# Fitting a nanobody to the helices and sheet of YgiN

How do you bury greasy side chains on a surface interrupted by charges? That is the problem at this site on the Rhizobium quinol monooxygenase YgiN, where helices and strands mix hydrophobic residues with glutamates and lysines. Covering a charge costs it its water, so a binder generally has to offer a polar partner in return.

Target: MATNNNETAALAPTTYFIKFKVKPGKNADFEKAIGEVMDGVREKETGNVYCDLLRFPEDHQTYAIVERFKDVEASAIHAEGEHIETFKAAILKNDLLDGPPEVQDLAFIRSK

Starting nanobody: QVQLQESGGGLVQAGGSLRLSCAASGTNISSHVMGWYRQAPGKEREFVAAILGHDKIIYADSVKGRFTISRDNAKNTVYLQMNSLKPEDTAVYYCAVDRPNRYFAFGFDYWGQGTQVTVSS

Backbone model:
């Protein structure tokens, strides 16, 4: 199916699935750091539709974020936010992650 | 192909200064995280400093106030100015750059070969 996201990209939701592999012993520090990101999203990003932090039940070192933005502009604002830069700093200074996160773009199809 | 080349290491007396350079090719550093790490013999590689895409700067506590990271986007080069050097700063210093991705989540995937810094007492 040819996507029509290009024809409506300014108005179409943008959805991401992101996996983080957290180093042993770093779970609490990671949850604190990502929680501050999510606080920033709630306080500053009116274009965010949802942002959920999840952890795999069979692998407690793997977390996921599922998030949707109302359009690509809102997604770009998120990516450049000060709270995102603070999170990057925490990851680097405290050595939180076991490799780079896996990021997947998803097409929004529908919600309830 | 991303390549990083460190330079500026050498032998210096305690209290002295050195300026390290890391020239990048194959990527534009202006929107990337650039970092410096160091590894002393028999020790694990440790974080020294990083500069993020919005010029946010972070330092390891052990170097804060003595080292300054900066970059020159026109030269595609990142610098580490090291002042008030101590013997415990002796290490091989590596620069690193993150992999470009669409979302801000990342890790360092590209590393230079390192430059030796030796601080004598």
């Amino acid at each position: 199916m040819a996507t029509n996201n290009n024809e409506t990209a300014a108005l179409a939701p943008t959805t991401y699935f992101i996996k983080f592999k957290v180093k042993p012993g770093k779970n609490a520090d990671f949850e604190k750091a990502i929680g501050e990101v999510m606080d920033g999203v709630r306080e500053k990003e009116t274009g965010n539709v949802y942002c959920d932090l999840l952890r795999f039940p069979e692998d407690h070192q793997t977390y996921a974020i599922v998030e949707r933005f109302k359009d690509v502009e809102a997604s770009a604002i998120h990516a450049e936010g000060e709270h995102i830069e603070t999170f990057k700093a925490a990851i680097l200074k405290n050595d939180l992650l076991d490799g780079p996160p896996e990021v997947q773009d998803l097409a929004f199809i529908r919600s309830k | 192909q991303v390549q990083l080349q460190e330079s500026g290491g050498g032998l210096v007396q305690a209290g002295g200064s050195l300026r390290l350079s890391c020239a990048a090719s194959g990527t534009n550093i202006s929107s990337h995280v650039m970092g410096w790490y160091r590894q002393a013999p028999g020790k694990e590689r440790e974080f020294v400093a990083a500069i993020l895409g919005h010029d946010k700067i972070i330092y390891a506590d052990s170097v804060k106030g003595r080292f300054t990271i900066s970059r020159d986007n026109a030269k595609n080069t990142v610098y580490l100015q090291m002042n008030s050097l101590k013997p415990e700063d002796t290490a091989v210093y590596y620069c690193a750059v993150d992999r470009p991705n669409r979302y801000f989540a990342f890790g360092f995937d590209y590393w230079g070969q390192g430059t030796q810094v030796t601080v004598s007492s």

Numbering is sequential along each chain, not by an antibody scheme. All structures and binding outcomes here are computed predictions, not measurements. Each round is compared with the parent, the best design so far, and its substitutions carry forward only if it becomes the new parent.

## CDR2 and the tip of CDR3

Round 1 combines L52G and F104L and is predicted to be very harmful. In the parent, Leu52 rests on target Glu85, and Phe104 on target Ala79 and Ile84. Both substitutions remove nonpolar surface, but the variant has no reliable pose to show which loss matters.

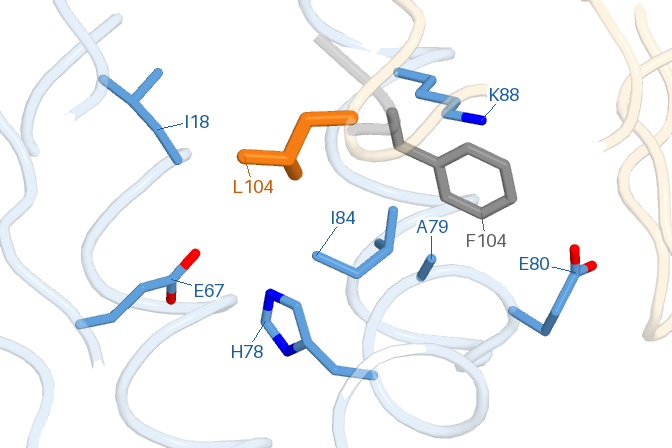
F104L near target Ala79 and Ile84, with the old side chain gray, the new one orange and target residues blue. Each close-up shows one of several predicted models, with close polar atoms joined by dashes; only those that persist from model to model count as bonds in the text.

Round 2, G53L with F104R, is predicted to be harmless, though no gain. Gly53 only grazes target Glu85, whereas Leu53 packs against it and adds a backbone hydrogen bond. Arg104 trades target Ala79 and Ile84 for Ile18, so the gains and losses may cancel.

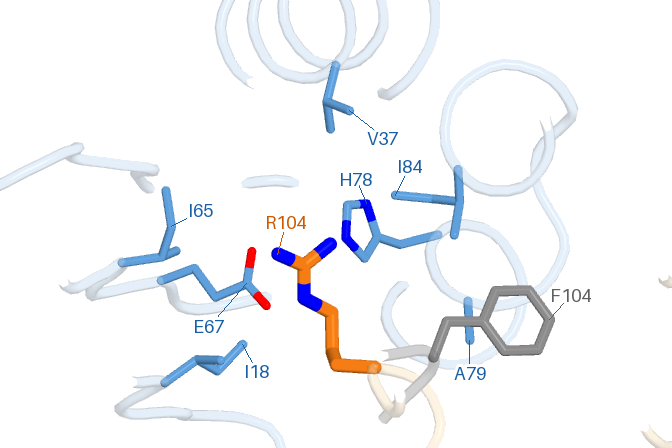
F104R among target Ile18, Ala79 and Ile84.

In round 3, V33F, H54R and K56E together are predicted to be harmful. The old residues only skim the target: Val33 near its Lys88 and Leu92, His54 and Lys56 near its Glu85. An acid at 56 could be repelled there, but with no trustworthy pose that remains a guess.

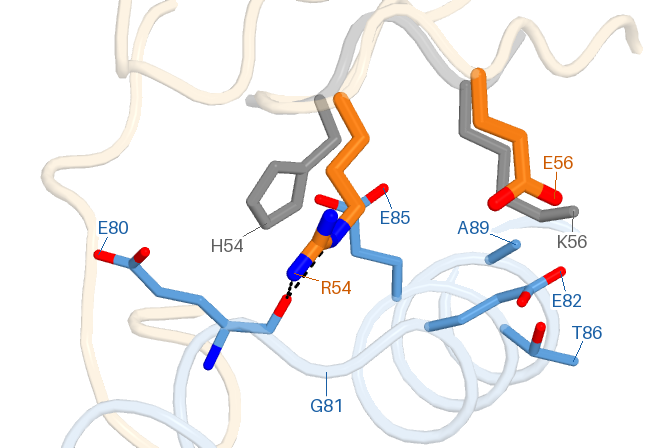
H54R and K56E beside target Glu80, Glu82 and Glu85.

## CDR3 between helix and sheet

Round 4 tries F106H alone, with an essentially neutral prediction. Phe106 lies against target Lys88, while His106, in a shifted pose, just brushes target Ile91 and the stretch from Leu97 to Pro101. The binder's Ile58 also leaves target Leu92. The contacts do not explain why this costs so little.

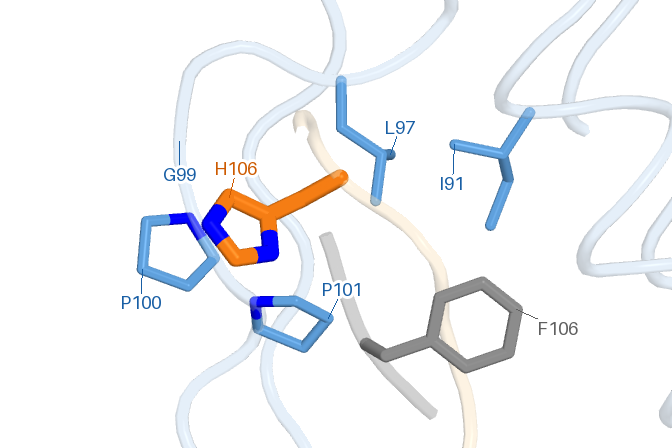
F106H near target Ile91, Leu97 and Pro101, with the old binder laid onto the new pose.

For L52E with Y103D, round 5, the prediction is severe harm, and no dependable pose emerges. The parent's Tyr103 packs against target Ile18, His78 and Val103 and hydrogen-bonds to target Glu67, while its Leu52 touches target Glu85. Each substitution thus puts an acid where a glutamate was the neighbor, making repulsion a plausible cause.

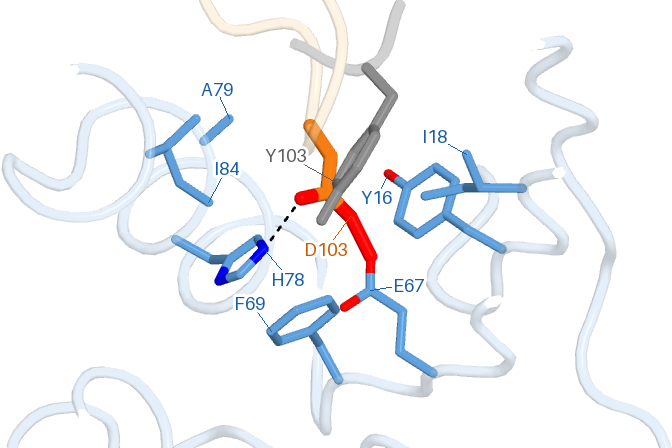
Y103D near target Ile18, Glu67 and His78.

Round 6 brings R102Y, F106R and G107W, a set predicted to be harmful. Tyrosine cannot keep Arg102's salt bridge to target Asp105, Arg106 brings positive charge toward target Lys88, and tryptophan adds bulk where Gly107 skirts target Pro100 and Pro101. Any of these could matter, and the pose is too uncertain to choose.

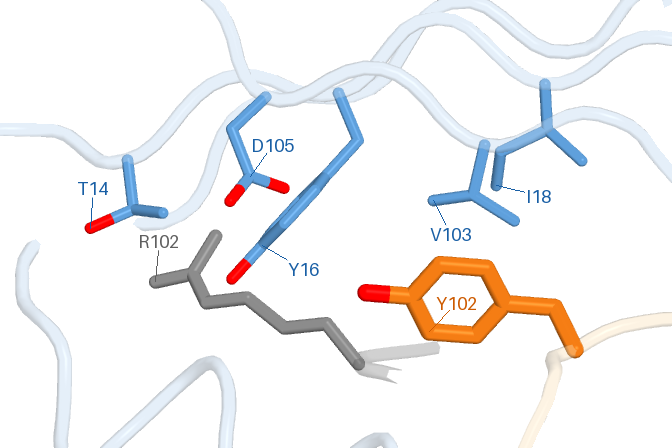
R102Y near target Asp105, with the variant laid onto the earlier design's pose.

## The charged helix face and neighboring strands

V33Y and F104Y, in round 7, are predicted to be helpful and give a new parent. Val33 hardly reached the target, but Tyr33 packs against its Glu85 and Lys88 and hydrogen-bonds to both. Tyrosine suits such residues because its ring can cover their carbon stems while its hydroxyl meets their charged tips. Position 104 moves from target Ala79 and Ile84 to Tyr16, Ile18 and Val103 on the strands, and the binder's Leu52 shifts from target Glu85 to Leu92. Neither tyrosine can be credited alone.

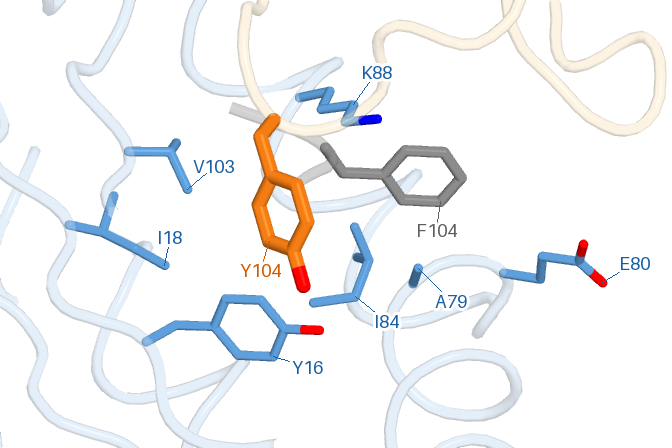
F104Y among target Tyr16, Ile18, Ile84 and Val103.

Round 8 adds H54Y and I58T, which are predicted to help and are kept. Tyr54 retains the hydrogen bond His54 had by now made to the backbone of target Glu80, and its larger ring also covers target Gly81, Glu82 and Glu85. Thr58 keeps Ile58's contact with target Ala89 but lets go of Leu92. The binder's Lys56 gains a salt bridge to target Glu82, so a better fit to this acidic patch may explain the result.

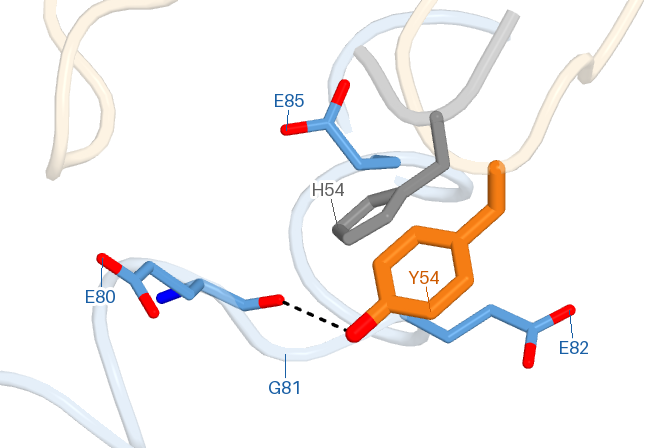
H54Y against target Glu80, Gly81, Glu82 and Glu85.

The prediction for round 9, F106V, is helpful, and the variant becomes the parent. Phe106 now touches target Lys88 and Leu92, and Val106 keeps both while adding Ile91. A compact, branched hydrocarbon seems to fit this helix surface better than a ring does.

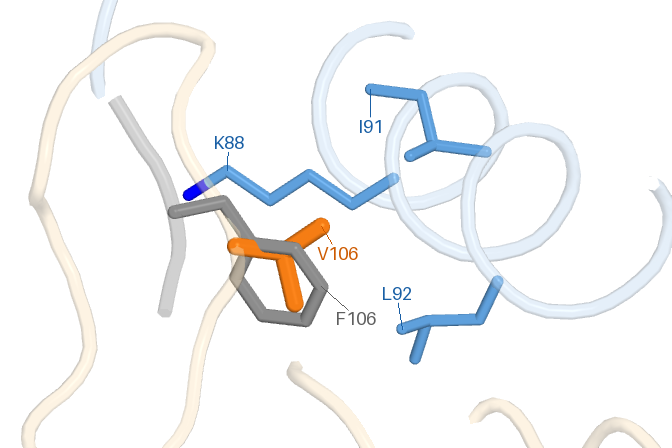
F106V beside target Lys88, Ile91 and Leu92.

Round 10 tests G53R, which comes out as harmless but no better in the prediction. Arg53 preserves the backbone hydrogen bond that Gly53 now makes to target Glu85 and adds a salt bridge to that residue. However, it sits near the like charge of target Lys88, and the binder's Lys56 loses its bridge to target Glu82. One ion pair appears to be traded for another.

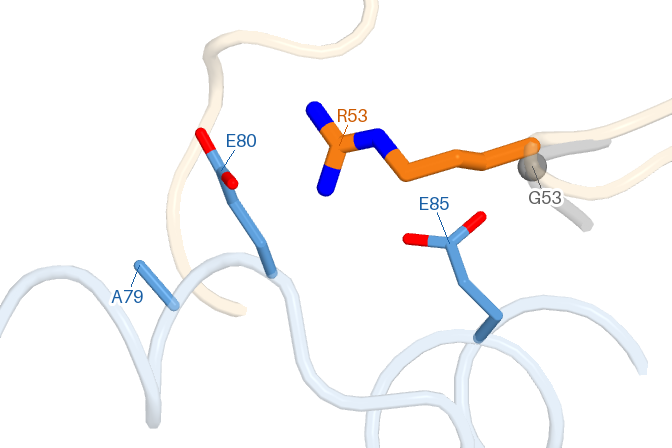
G53R near target Glu80 and Glu85.

Round 11 makes L52Y, N101Y and F108R, predicted to be strongly harmful. The parent's Leu52 nestles among target Lys88, Ala89 and Leu92, its Phe108 also meets Leu92, and its Asn101 is only marginally in contact. Crowding and charging that hydrophobic patch could be the trouble, though no credible pose is available to check.

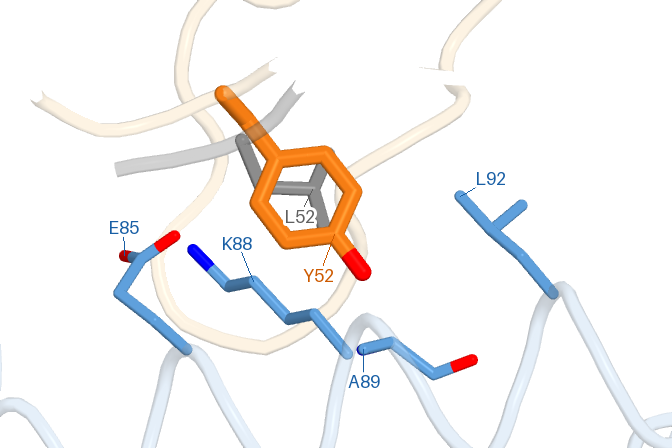
L52Y near target Lys88, Ala89 and Leu92, with the variant laid onto the earlier design's pose.

## The interface margins

M34L, R99E and A105G make up round 12, which is predicted to be helpful and supplies the next parent. Positions 34 and 99 have no consistent target contact before or after, and Gly105 largely gives up Ala105's packing on target Pro101. Elsewhere, Arg102 gains a backbone hydrogen bond with target Lys88, and Tyr104 reaches target Ile65. The loop may be settling differently, but the substituted residues' own contacts do not explain the gain.

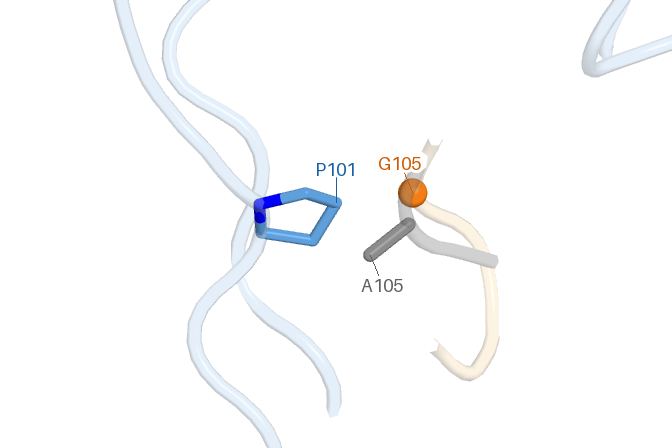
A105G beside target Pro101.

Round 13 applies G53R to this parent, and the predicted effect is negligible. Arg53 again adds a salt bridge to the backbone bond with target Glu85, again approaches target Lys88, and again costs Lys56 its pairing with target Glu82.

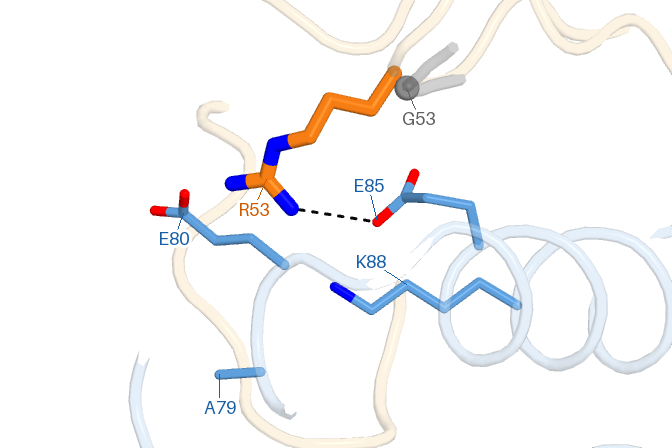
G53R near target Glu80, Glu85 and Lys88.

## The strand surface and the adjoining helix

Round 14 combines Y33L, L52Y and Y103E, and a large harmful effect is predicted. Leu33 touches target Leu92 but forfeits Tyr33's hydrogen bonds to target Glu85 and Lys88. Tyr52 contacts target Glu85 and Ala89, leaving Lys88 and Leu92. Glu103 loses the tyrosine's broad packing and faces target Glu67 with a like charge instead of a hydrogen bond. Any of these losses could contribute.

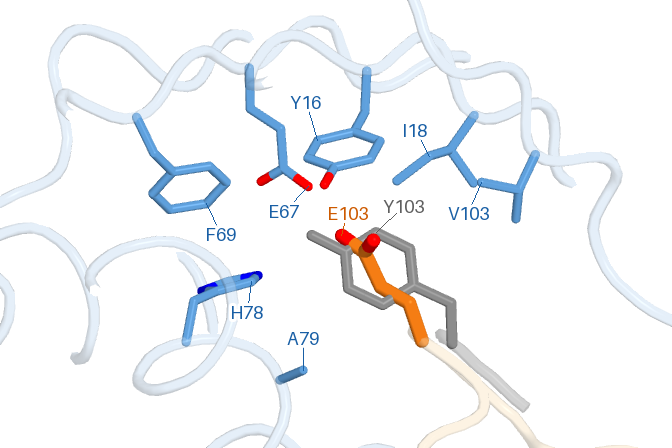
Y103E near target Tyr16, Ile18, Glu67 and His78.

With A50L and R102H, round 15 is predicted to do major harm. Leu50 packs on target Leu92, which Ala50 only grazed, but the binder's Phe47 and Leu52 both lose that residue. His102 meets target Ala79 and lacks Arg102's backbone bond with target Lys88. The added bulk at 50 may displace more packing than it provides.

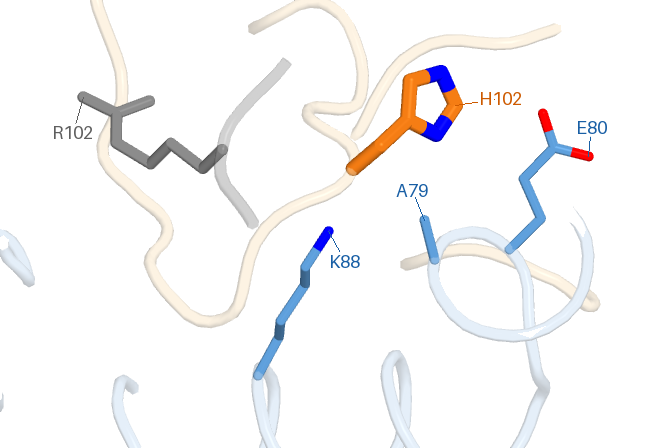
R102H near target Ala79 and Lys88, with the old binder laid onto the new pose.

Round 16, comprising R102K, Y103E and Y104K, is predicted to be very harmful, and its pose is unresolved. In the parent, Arg102 has its backbone bond with target Lys88, and both tyrosines hydrogen-bond to target Glu67. Tyr104 by now also bonds to target His78 and sits among target Ile18, Phe20, Ile34, Ile65, Ile84 and Phe87. Replacing both rings with charges probably suits this greasy pocket poorly.

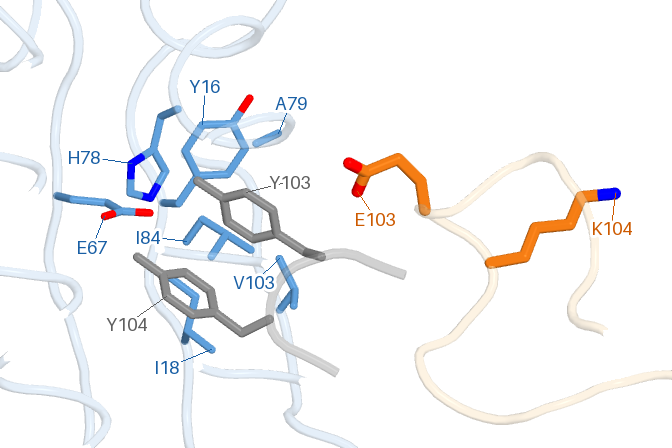
Y104K and Y103E near target Ile18, Glu67 and His78, with the variant laid onto the earlier design's pose.

## CDR2 along the helix

L52V and T58N, in round 17, are predicted to be highly harmful. Valine may be too short for Leu52's contacts with target Lys88, Ala89 and Leu92, and asparagine lacks the methyl group Thr58 can offer Ala89. The variant cannot be placed reliably, so neither idea is confirmed.

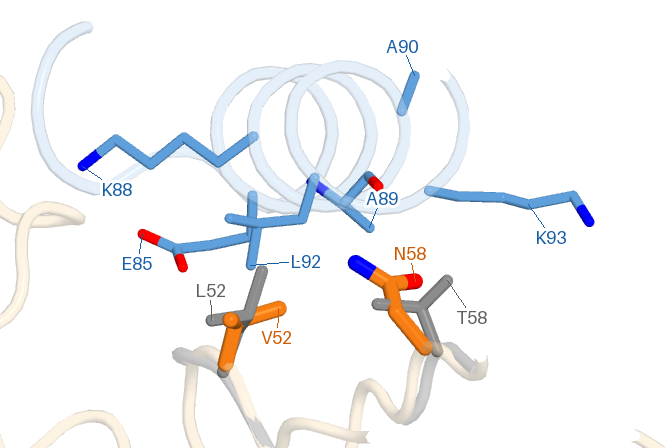
L52V and T58N near target Lys88, Ala89 and Leu92, with the variant laid onto the earlier design's pose.

Round 18 pairs Y54R with Y103D and is predicted to be harmful. Arg54 keeps the bond to target Glu80's backbone and the packing on Glu82, but loses Gly81 and Glu85. Asp103 retains only target Val103 from the tyrosine's contacts, and the binder's Lys56 loses its salt bridge. Lost ring surface is a likely contributor.

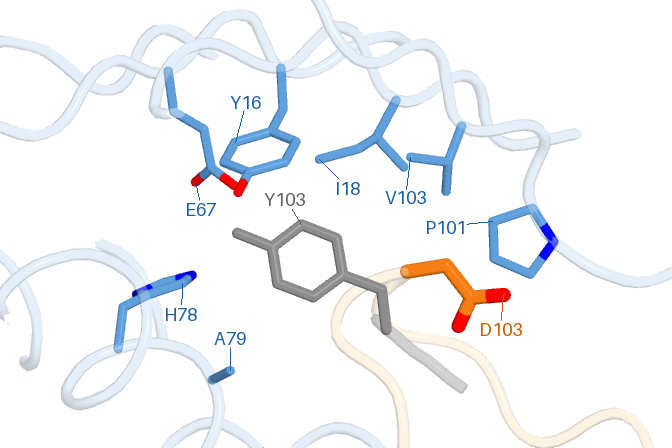
Y103D near target Ile18, Glu67 and Val103.

In round 19, Y54W with Y59H is predicted to be harmless, without improving on the parent. Trp54 reproduces Tyr54's contacts with target Glu80, Gly81, Glu82 and Glu85, suggesting that either ring will serve. Position 59 only brushes target Lys93 before and after.

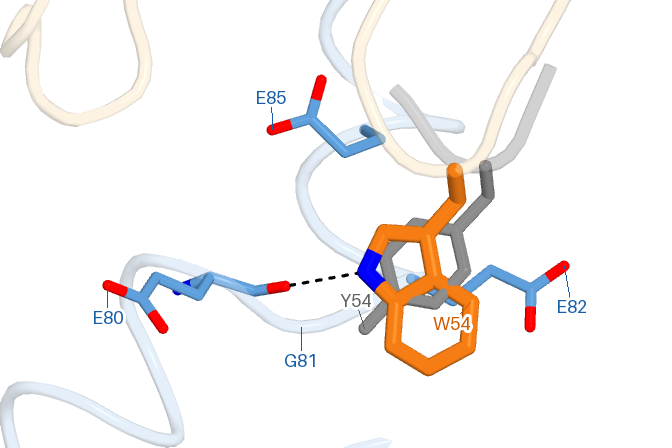
Y54W against target Glu80, Gly81, Glu82 and Glu85.

## What the site asks of a binder

The best design is the round 12 parent, carrying V33Y, M34L, H54Y, I58T, R99E, F104Y, A105G and F106V. It has a confidently modelled interface and is predicted to be far better than the start.

Final nanobody: QVQLQESGGGLVQAGGSLRLSCAASGTNISSHYLGWYRQAPGKEREFVAAILGYDKITYADSVKGRFTISRDNAKNTVYLQMNSLKPEDTAVYYCAVDEPNRYYGVGFDYWGQGTQVTVSS

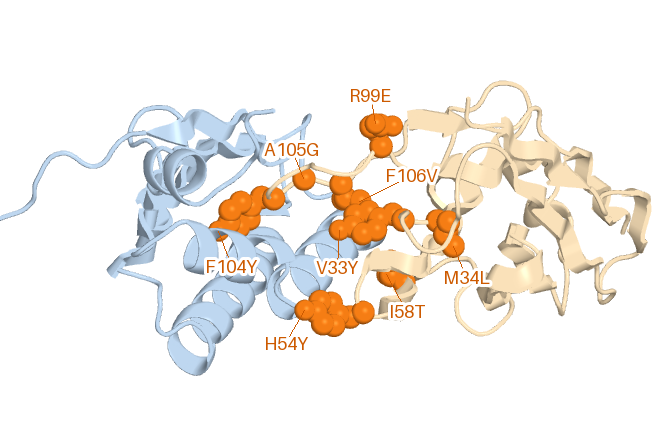
The final complex, with the target pale blue, the binder pale orange and side chains that differ from the start as orange spheres.

The predictions favor tyrosines at binder positions 103 and 104, covering the hydrophobic surface around target Ile18 while satisfying target Glu67. On the charged helix face, they favor Tyr33 between target Glu85 and Lys88, a large aromatic at 54, and Lys56 paired with target Glu82. Around target Leu92, they favor nonpolar packing from Phe47, Leu52, Val106 and Phe108, with Asp61 meeting target Lys93 nearby.

The predictions argue against acids at binder position 103, replacing Leu52 or Arg102, and adding bulk at 50, although each of these is tested only alongside other substitutions. Arginine at 53 offers no predicted benefit, apparently because its salt bridge comes at the expense of an existing one.